The target is the bacterial protein YcaR, from the KDO2-lipid A biosynthesis cluster: MARPEFDPWVRGILRCPIGRHELIDVTDEQGEPALQCAEDCEGPGRRRRYPWRGGIPVLLADDAVVVTVAD

The starting design is an 89-residue minibinder: SREVVKNIAKLFTEGYNKWKDPKEFEKETKKKLSKTVGKEVADEVVELLTKIATTPEEEQDKYIKELLKIFKERPEVASVLVTILFLLQ

Predicted starting complex, target first:
């Protein structure tokens, strides 16, 4: 599934609300688009991932899913 | 950039004018933003946005400049705010 289309100015300002990291586009286990921290966020191997909901990036601390990235 | 600030202010003003009670819109925006970025910066940002929403365009520049300074220092605040404004629409 293609990533949700978004106004370029919005995409350029998106940051992780907790670690202030840039976000990369990923696909979750359900095949849905998500935004994930490009760097470790508050711990080694920890990345926060945020969903898109109705074409909107849900960049809220309560909606973050912590994923573990392999070394 | 100044254009990003103007776009965010436009989103806020649209919501502010759309809700039945603009003071409630302001309160909900502050509440949701505070939860992630902290109360002090959240109150400051939303109060500036409210001033923009209630001030003639030719007098808004000072508030836009203050917001630009905040967003340059803390770009995650702008990011979270855009999310909140879209969710509250």
């Amino acid at each position: 599934m293609a990533r949700p289309e978004f106004d370029p100015w919005v995409r350029g300002i998106l940051r992780c609300p907790i670690g202030r990291h840039e976000l990369i586009d990923v696909t979750d286990e359900q095949g849905e688009p998500a935004l994930q921290c490009a760097e470790d966020c508050e711990g080694p191997g920890r990345r926060r991932r945020y969903p898109w909901r109705g074409g909107i990036p849900v960049l809220l601390a309560d909606d973050a899913v912590v994923v573990t990235v392999a070394d | 950039s100044r254009e990003v600030v103007k776009n965010i202010a436009k989103l806020f003003t649209e919501g502010y004018n759309k809700w039945k009670d603009p003071k409630e819109f302001e309160k909900e925006t502050k509440k949701k933003l505070s939860k992630t970025v902290g109360k002090e910066v959240a109150d400051e940002v939303v109060e500036l946005l409210t001033k923009i929403a209630t001030t003639p365009e030719e007098e808004q520049d000072k508030y836009i400049k203050e917001l630009l300074k905040i967003f340059k220092e803390r770009p995650e605040v702008a990011s979270v705010l855009v999310t909140i404004l879209f969710l509250l629409q």

The site combines a helical patch, target W9 and I13, with loops carrying target P17, I56, V58 and L60, exposed backbone groups, and the charged R20 and D62. Binder helix 1 covers target W9, helix 2 reaches target P17 and D62, and helix 5 makes most of the loop contacts.

All structures and binding outcomes here are computed predictions, with nothing measured in an assay. Each trial changes the baseline, the best design so far.

## Trial 1: N7D and T36W

Binder N7 lies against target W9, and binder T36 against target P17. The N7D/T36W variant is predicted to be a weaker binder than the baseline. It has no reliable pose to inspect, but either a charge beside the tryptophan ring or extra bulk beside the proline could be responsible. Both changes are dropped.

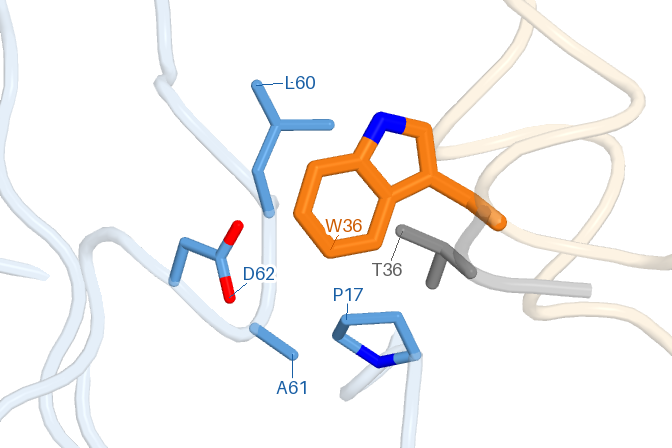
T36W near target P17, L60, A61 and D62, with the old side chain gray, the new one orange and target residues blue. Here and below, any dashes link polar atoms that lie close in one sampled model; only those that persist from model to model count as bonds in the text.

## Trial 2: T83N

Binder T83, in helix 5, hydrogen-bonds to the backbone of target P57 and rests on target V58 and L60. Predicted binding with T83N is judged worse, so threonine stays. The variant cannot be placed with confidence. Perhaps the longer amide fits poorly where a hydroxyl meets the backbone.

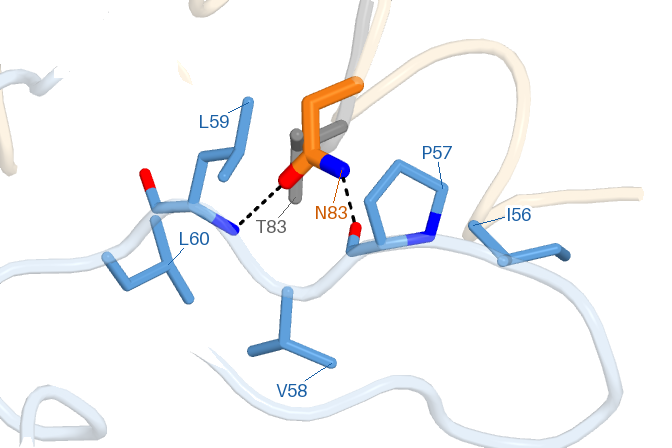
T83N beside target residues I56 to L60.

## Trial 3: I84V

Binder I84, also in helix 5, presses against target L60. After I84V, the binder is expected to hold the target more tightly, and this becomes the baseline. Valine only grazes target L60, so added contact at this position is no explanation. A smaller side chain may let the helix settle better.

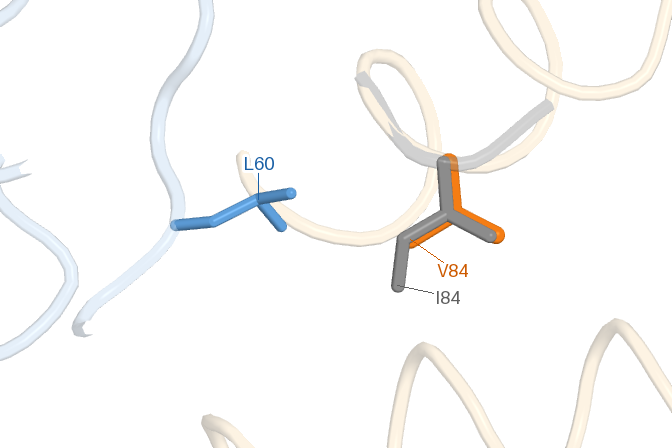
I84V beside target L60.

## Trial 4: K35R and P75V

Binder K35, in helix 2, initially pairs with target D62 but has no steady partner in this baseline. Binder P75, in the loop before helix 5, brushes target I13. Together, K35R and P75V are predicted to enhance affinity, and both are kept. Arginine forms a salt bridge with target D62, valine lies against target R20, and binder F86 gains contact with target P4. Either change could account for the benefit.

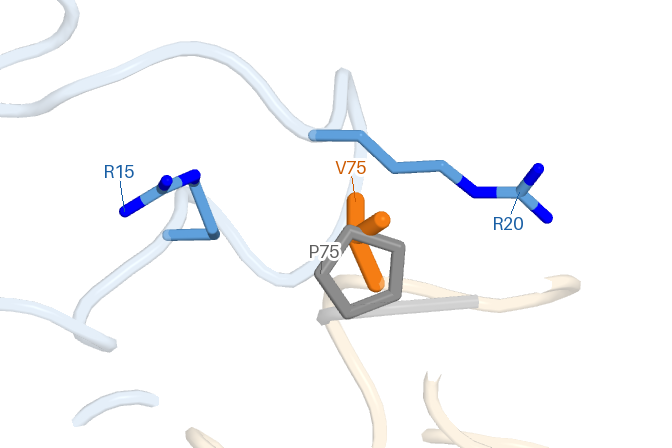
P75V near target R15 and R20.

## Trial 5: V75S and F86I

Binder V75 contacts target R20, while binder F86, in helix 5, spans target P4, E5, V10 and I56. With V75S and F86I, the modelled interface is far worse, and the baseline stands. Serine only skims target R15 and R20, and isoleucine retains just target I56. Lost packing at either position, or both, is the likely cost.

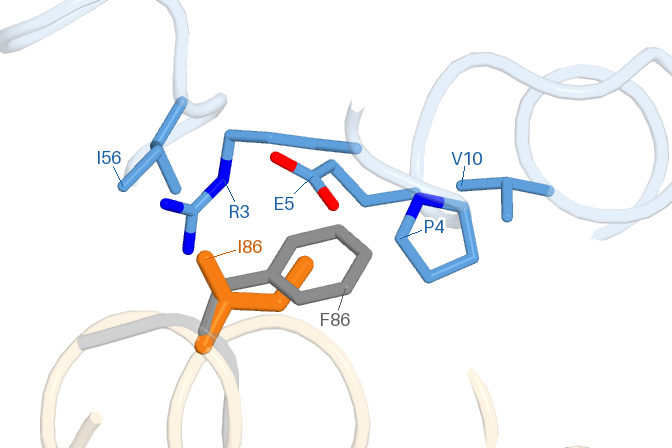
F86I with target P4, E5, V10 and I56.

## Trial 6: E76S and A78M

In helix 5, binder E76 rests on target P17 and forms a salt bridge with target R20, while binder A78 scarcely reaches target I13. The E76S/A78M variant ranks far below the baseline for predicted binding and is discarded. No dependable pose emerges. Serine cannot supply the charge pair, and methionine may crowd the interface.

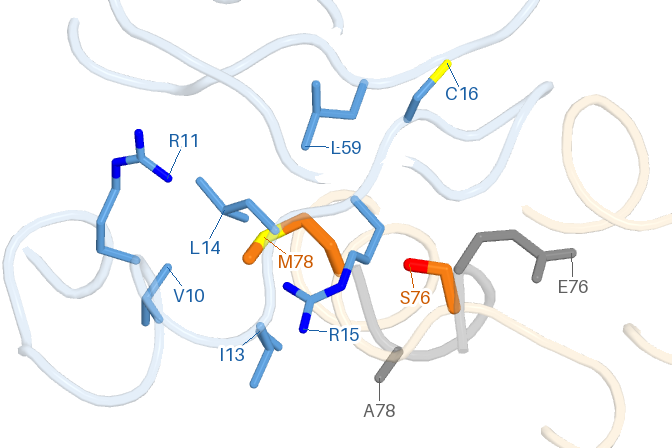
E76S and A78M laid onto the earlier pose, near target I13, L14, R15 and L59.

## Trial 7: T83F and L87F

Binder T83 bonds to the backbone of target P57, and binder L87, a helical turn along, contacts target I56. The T83F/L87F variant is predicted to be a much weaker binder and is set aside. Its placement is uncertain, but the hydroxyl is gone, and two rings may be too bulky against this target loop.

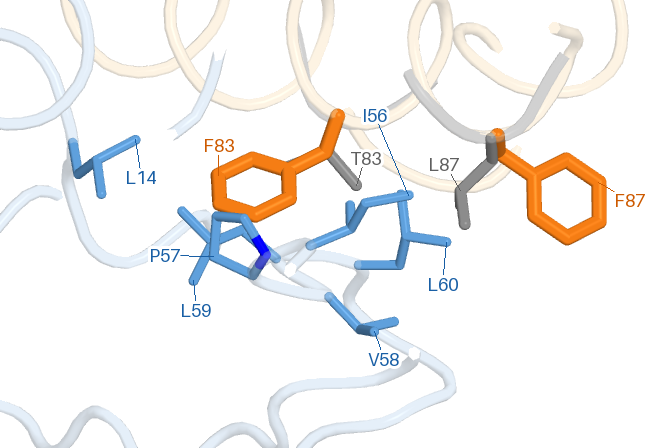
T83F and L87F laid onto the earlier pose, beside target L14 and I56 to L60.

## Trial 8: V4I and L87I

Binder V4, in helix 1, sits on target W9 and I13, and binder L87 on target I56. Computed binding with V4I and L87I is judged about equivalent, so the baseline is unchanged. Binder I4 keeps the same partners, binder I87 lightly touches target I56 and L60, and binder F86 trades target P4 for F6. These conservative swaps appear tolerated together.

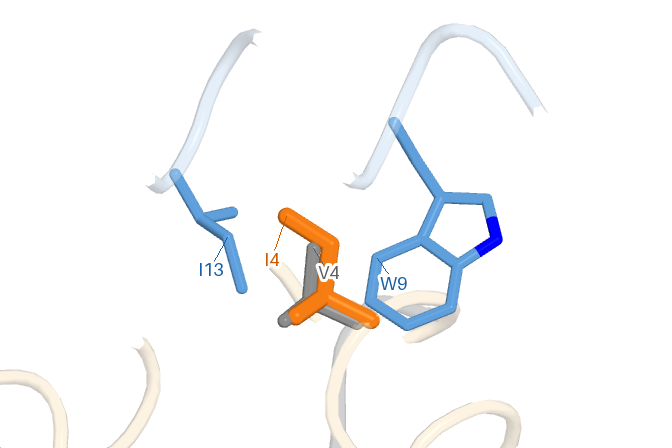
V4I beside target W9 and I13.

## Trial 9: L87R

Binder L87 offers a nonpolar surface to target I56. After L87R, the binder is predicted to hold on more loosely, so leucine stays. Arginine makes only glancing contacts with target R53 and I56 to V58. Binder V82 and F86 gain contacts, but binder T36 loses target A61 and binder V80 loses target P17. A positive charge near target R53 may unsettle the fit.

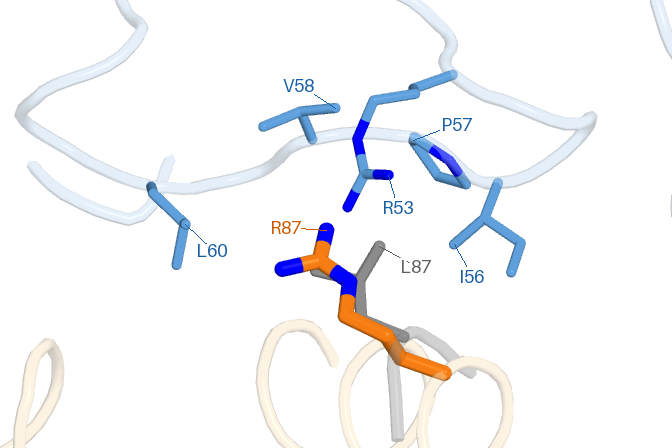
L87R with target R53, I56, P57, V58 and L60.

## Trial 10: R74W and V80Y

Binder loop residue R74 sits near the like-charged target R20, and binder V80, in helix 5, meets target P17. R74W with V80Y is predicted to reduce affinity sharply, and neither is kept. There is no trustworthy pose. Any relief of charge repulsion may be outweighed by the difficulty of fitting large aromatic rings.

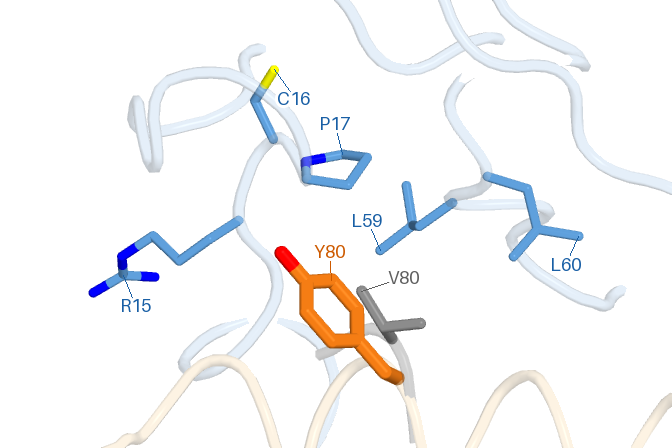
V80Y near target P17, L59 and L60.

## Trial 11: E73F and F86Q

Binder E73, in helix 4, just reaches target R20, and binder F86 covers target P4, E5, V10 and I56. The computed interface with E73F and F86Q is worse, and both are dropped. Binder F73 finds no steady partner and glutamine keeps only target I56, although binder T83 gains a hydrogen bond to the backbone of target L59. As in trial 5, losing the ring's broad contact may matter.

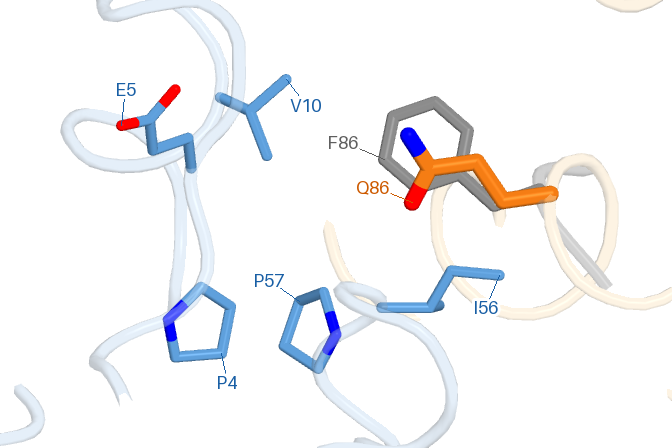
F86Q with target P4, E5, V10, I56 and P57.

## Trial 12: V4M and E73D

Binder V4 contacts target W9 and I13, and binder E73 grazes target R20. The V4M/E73D variant ranks lower for predicted binding, leaving the baseline in place. Methionine keeps both partners, while aspartate has no steady one. These small contact differences do not explain the result.

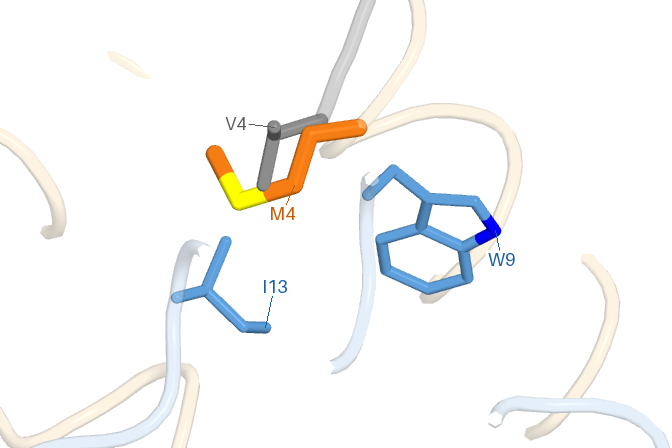
V4M beside target W9 and I13.

## Trial 13: R35V

Binder R35 forms a salt bridge with target D62. The R35V variant is modelled as a weaker binder, so arginine stays. Valine hardly reaches target D62, and binder F86 loses target P4. This single change shows that arginine contributes, probably through its reach and positive charge.

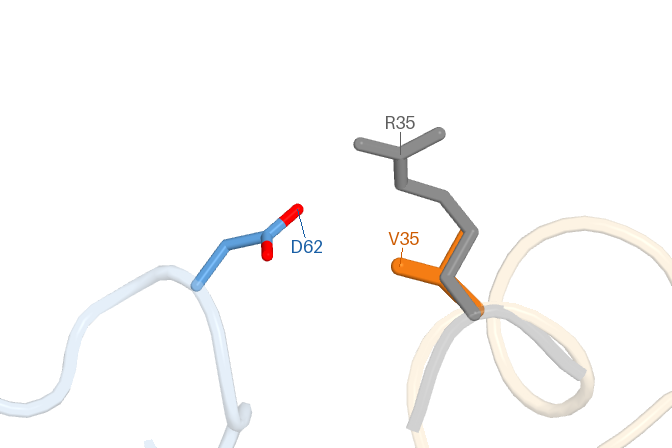
R35V near target D62.

## Trial 14: T83S and L87I

Binder T83 bonds to the backbone of target P57 and contacts target V58 and L60, while binder L87 meets target I56. Predicted binding with T83S and L87I is judged better, and both enter the baseline. Serine hydrogen-bonds to the backbones of target P57 and L59 and nestles against the latter. Isoleucine skims target I56 and L60, and binder F86 loses target P4. The added bond is a plausible cause, though T83S is not tested alone.

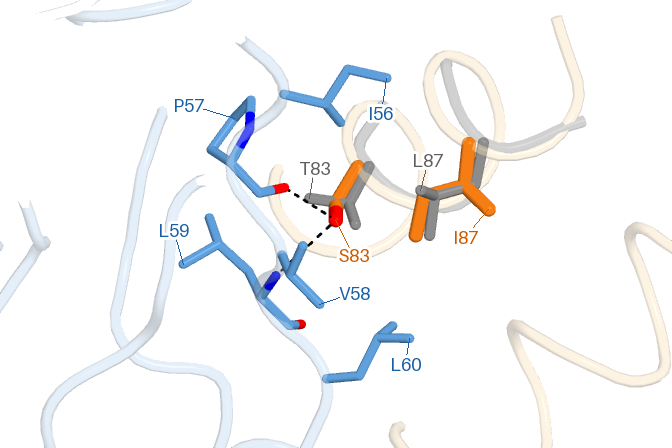
T83S and L87I beside target residues I56 to L60.

## Trial 15: V82A and V84I

In helix 5, binder V82 lies against target W9 and I13, and binder V84 brushes target L60. After V82A and V84I, the expected grip on the target is looser, and neither is kept. Isoleucine regains contact with target L60, but alanine only grazes target I13 and binder V4 loses target W9. Thinner nonpolar cover may add to the cost of reversing trial 3.

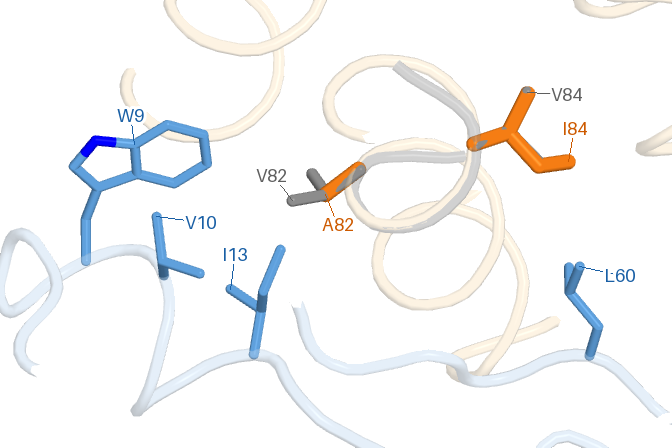
V82A and V84I with target W9, V10, I13 and L60.

## Trial 16: E26K and L68S

Neither binder E26, in helix 2, nor binder L68, in helix 4, has steady contact with the target. E26K with L68S is predicted to enhance affinity, and both are carried forward. The new residues also lack steady target partners, so the contacts leave this gain unexplained.

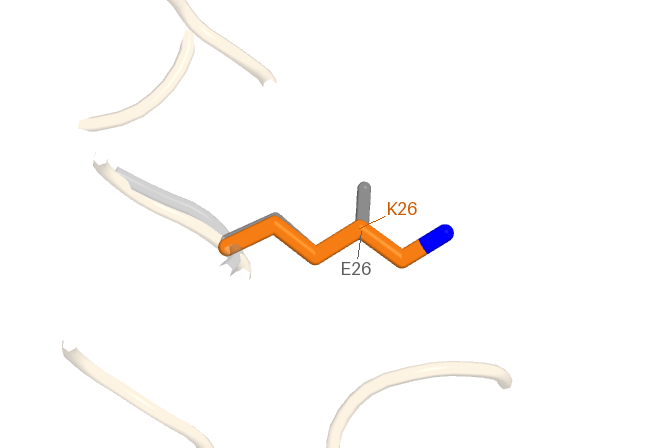
E26K, with no target residue close enough to be drawn.

## Trial 17: V80E and I87L

Binder V80 rests on target P17, and binder I87 now lies against target L60. With V80E and I87L, the predicted interface is far worse, so the baseline stands. Glutamate contacts target P17 and L59, leucine returns to target I56, and binder T36 loses its packing and hydrogen bond with target A61. A charge among nonpolar residues is the likelier problem, since earlier baselines accommodate the leucine.

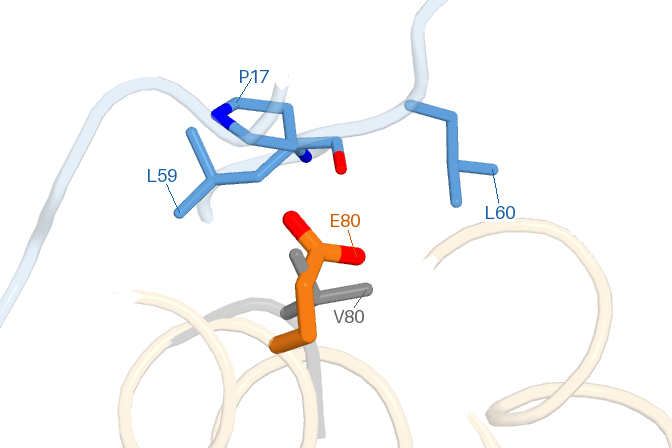
V80E with target P17, L59 and L60.

## Trial 18: R74L and E76K

Binder R74 lies near target R20, while binder E76 pairs with that arginine and contacts target P17. The R74L/E76K variant ranks far lower for computed binding and is discarded. Its pose is unresolved. Lysine would turn attraction to target R20 into repulsion, which fits trial 6, although neither trial isolates position 76.

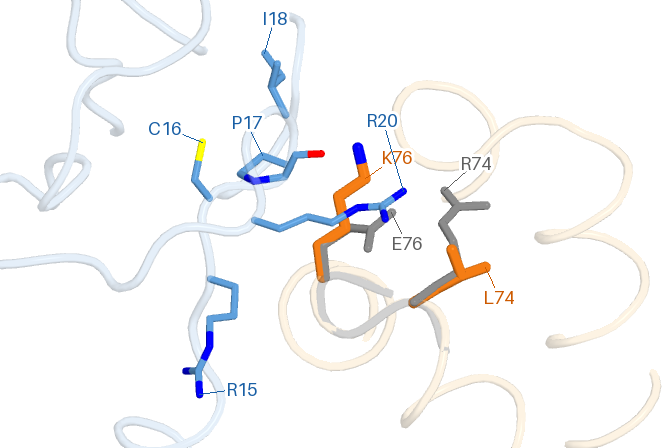
E76K and R74L laid onto the earlier pose, near target R15, P17 and R20.

## Trial 19: R35E and S83F

Binder R35 pairs with target D62, and binder S83 bonds to the backbones of target P57 and L59. The R35E/S83F variant is predicted to be a weaker binder and is not kept. The binder shifts: glutamate brushes target R53, and phenylalanine lies among target P4, E5, V10, W52, I56 and P57. Binder E73, V75 and E76 gain contacts, but binder T36 loses target P17 and A61. The new packing apparently cannot repay the lost salt bridge and backbone bonds.

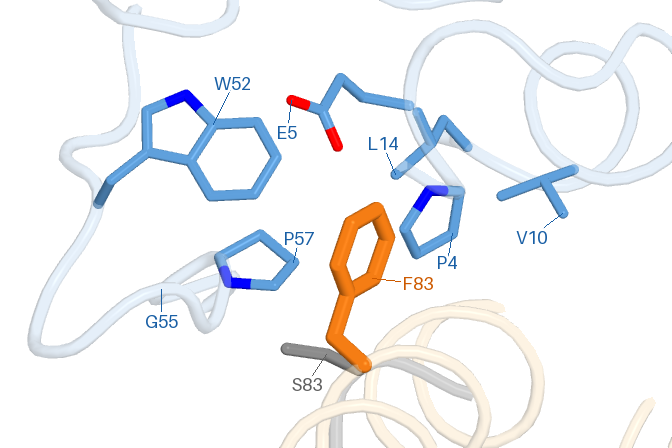
S83F with the old binder laid onto the new pose, near target P4, V10, W52 and P57.

## The resulting design

The overall best is the design from trial 16: SREVVKNIAKLFTEGYNKWKDPKEFKKETKKKLSRTVGKEVADEVVELLTKIATTPEEEQDKYIKELSKIFKERVEVASVLVSVLFILQ

It carries E26K, K35R, L68S, P75V, T83S, I84V and L87I. Its predicted binding is far better than the starting design's, and its interface is modelled with confidence.

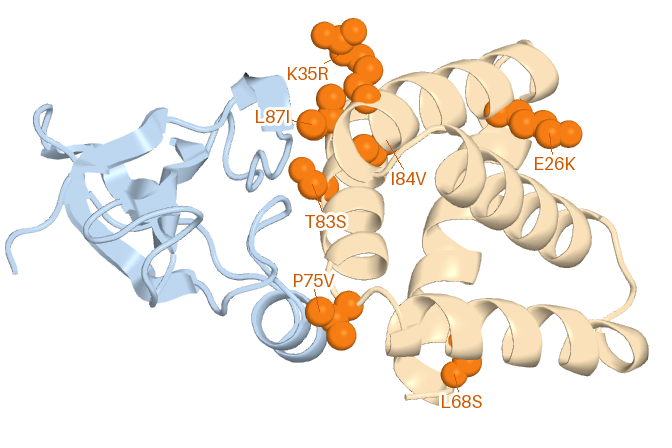
The final complex, with the target pale blue, the binder pale orange and side chains that differ from the start as orange spheres.

## What this target wants

The predictions favor nonpolar cover for target W9 and I13, supplied by binder V4, I8, L11 and V82, and a broad ring at binder position 86 against target F6, V10 and I56. Along the target loops they favor small hydroxyl-bearing residues: binder T36, S79 and S83 all bond to target backbone. Two salt bridges complete the interface, binder R35 with target D62 and binder E76 with target R20. Compact nonpolar side chains suit the neighboring binder positions, with valine at 75, 80 and 84 and isoleucine at 87.

Single changes argue against valine at binder position 35, asparagine at 83, isoleucine at 84 and arginine at 87. Less certainly, because the changes come in pairs, the predictions favor keeping the acid at 76 and the ring at 86, while avoiding charge at 80 and aromatic bulk at 36, 80 and 83.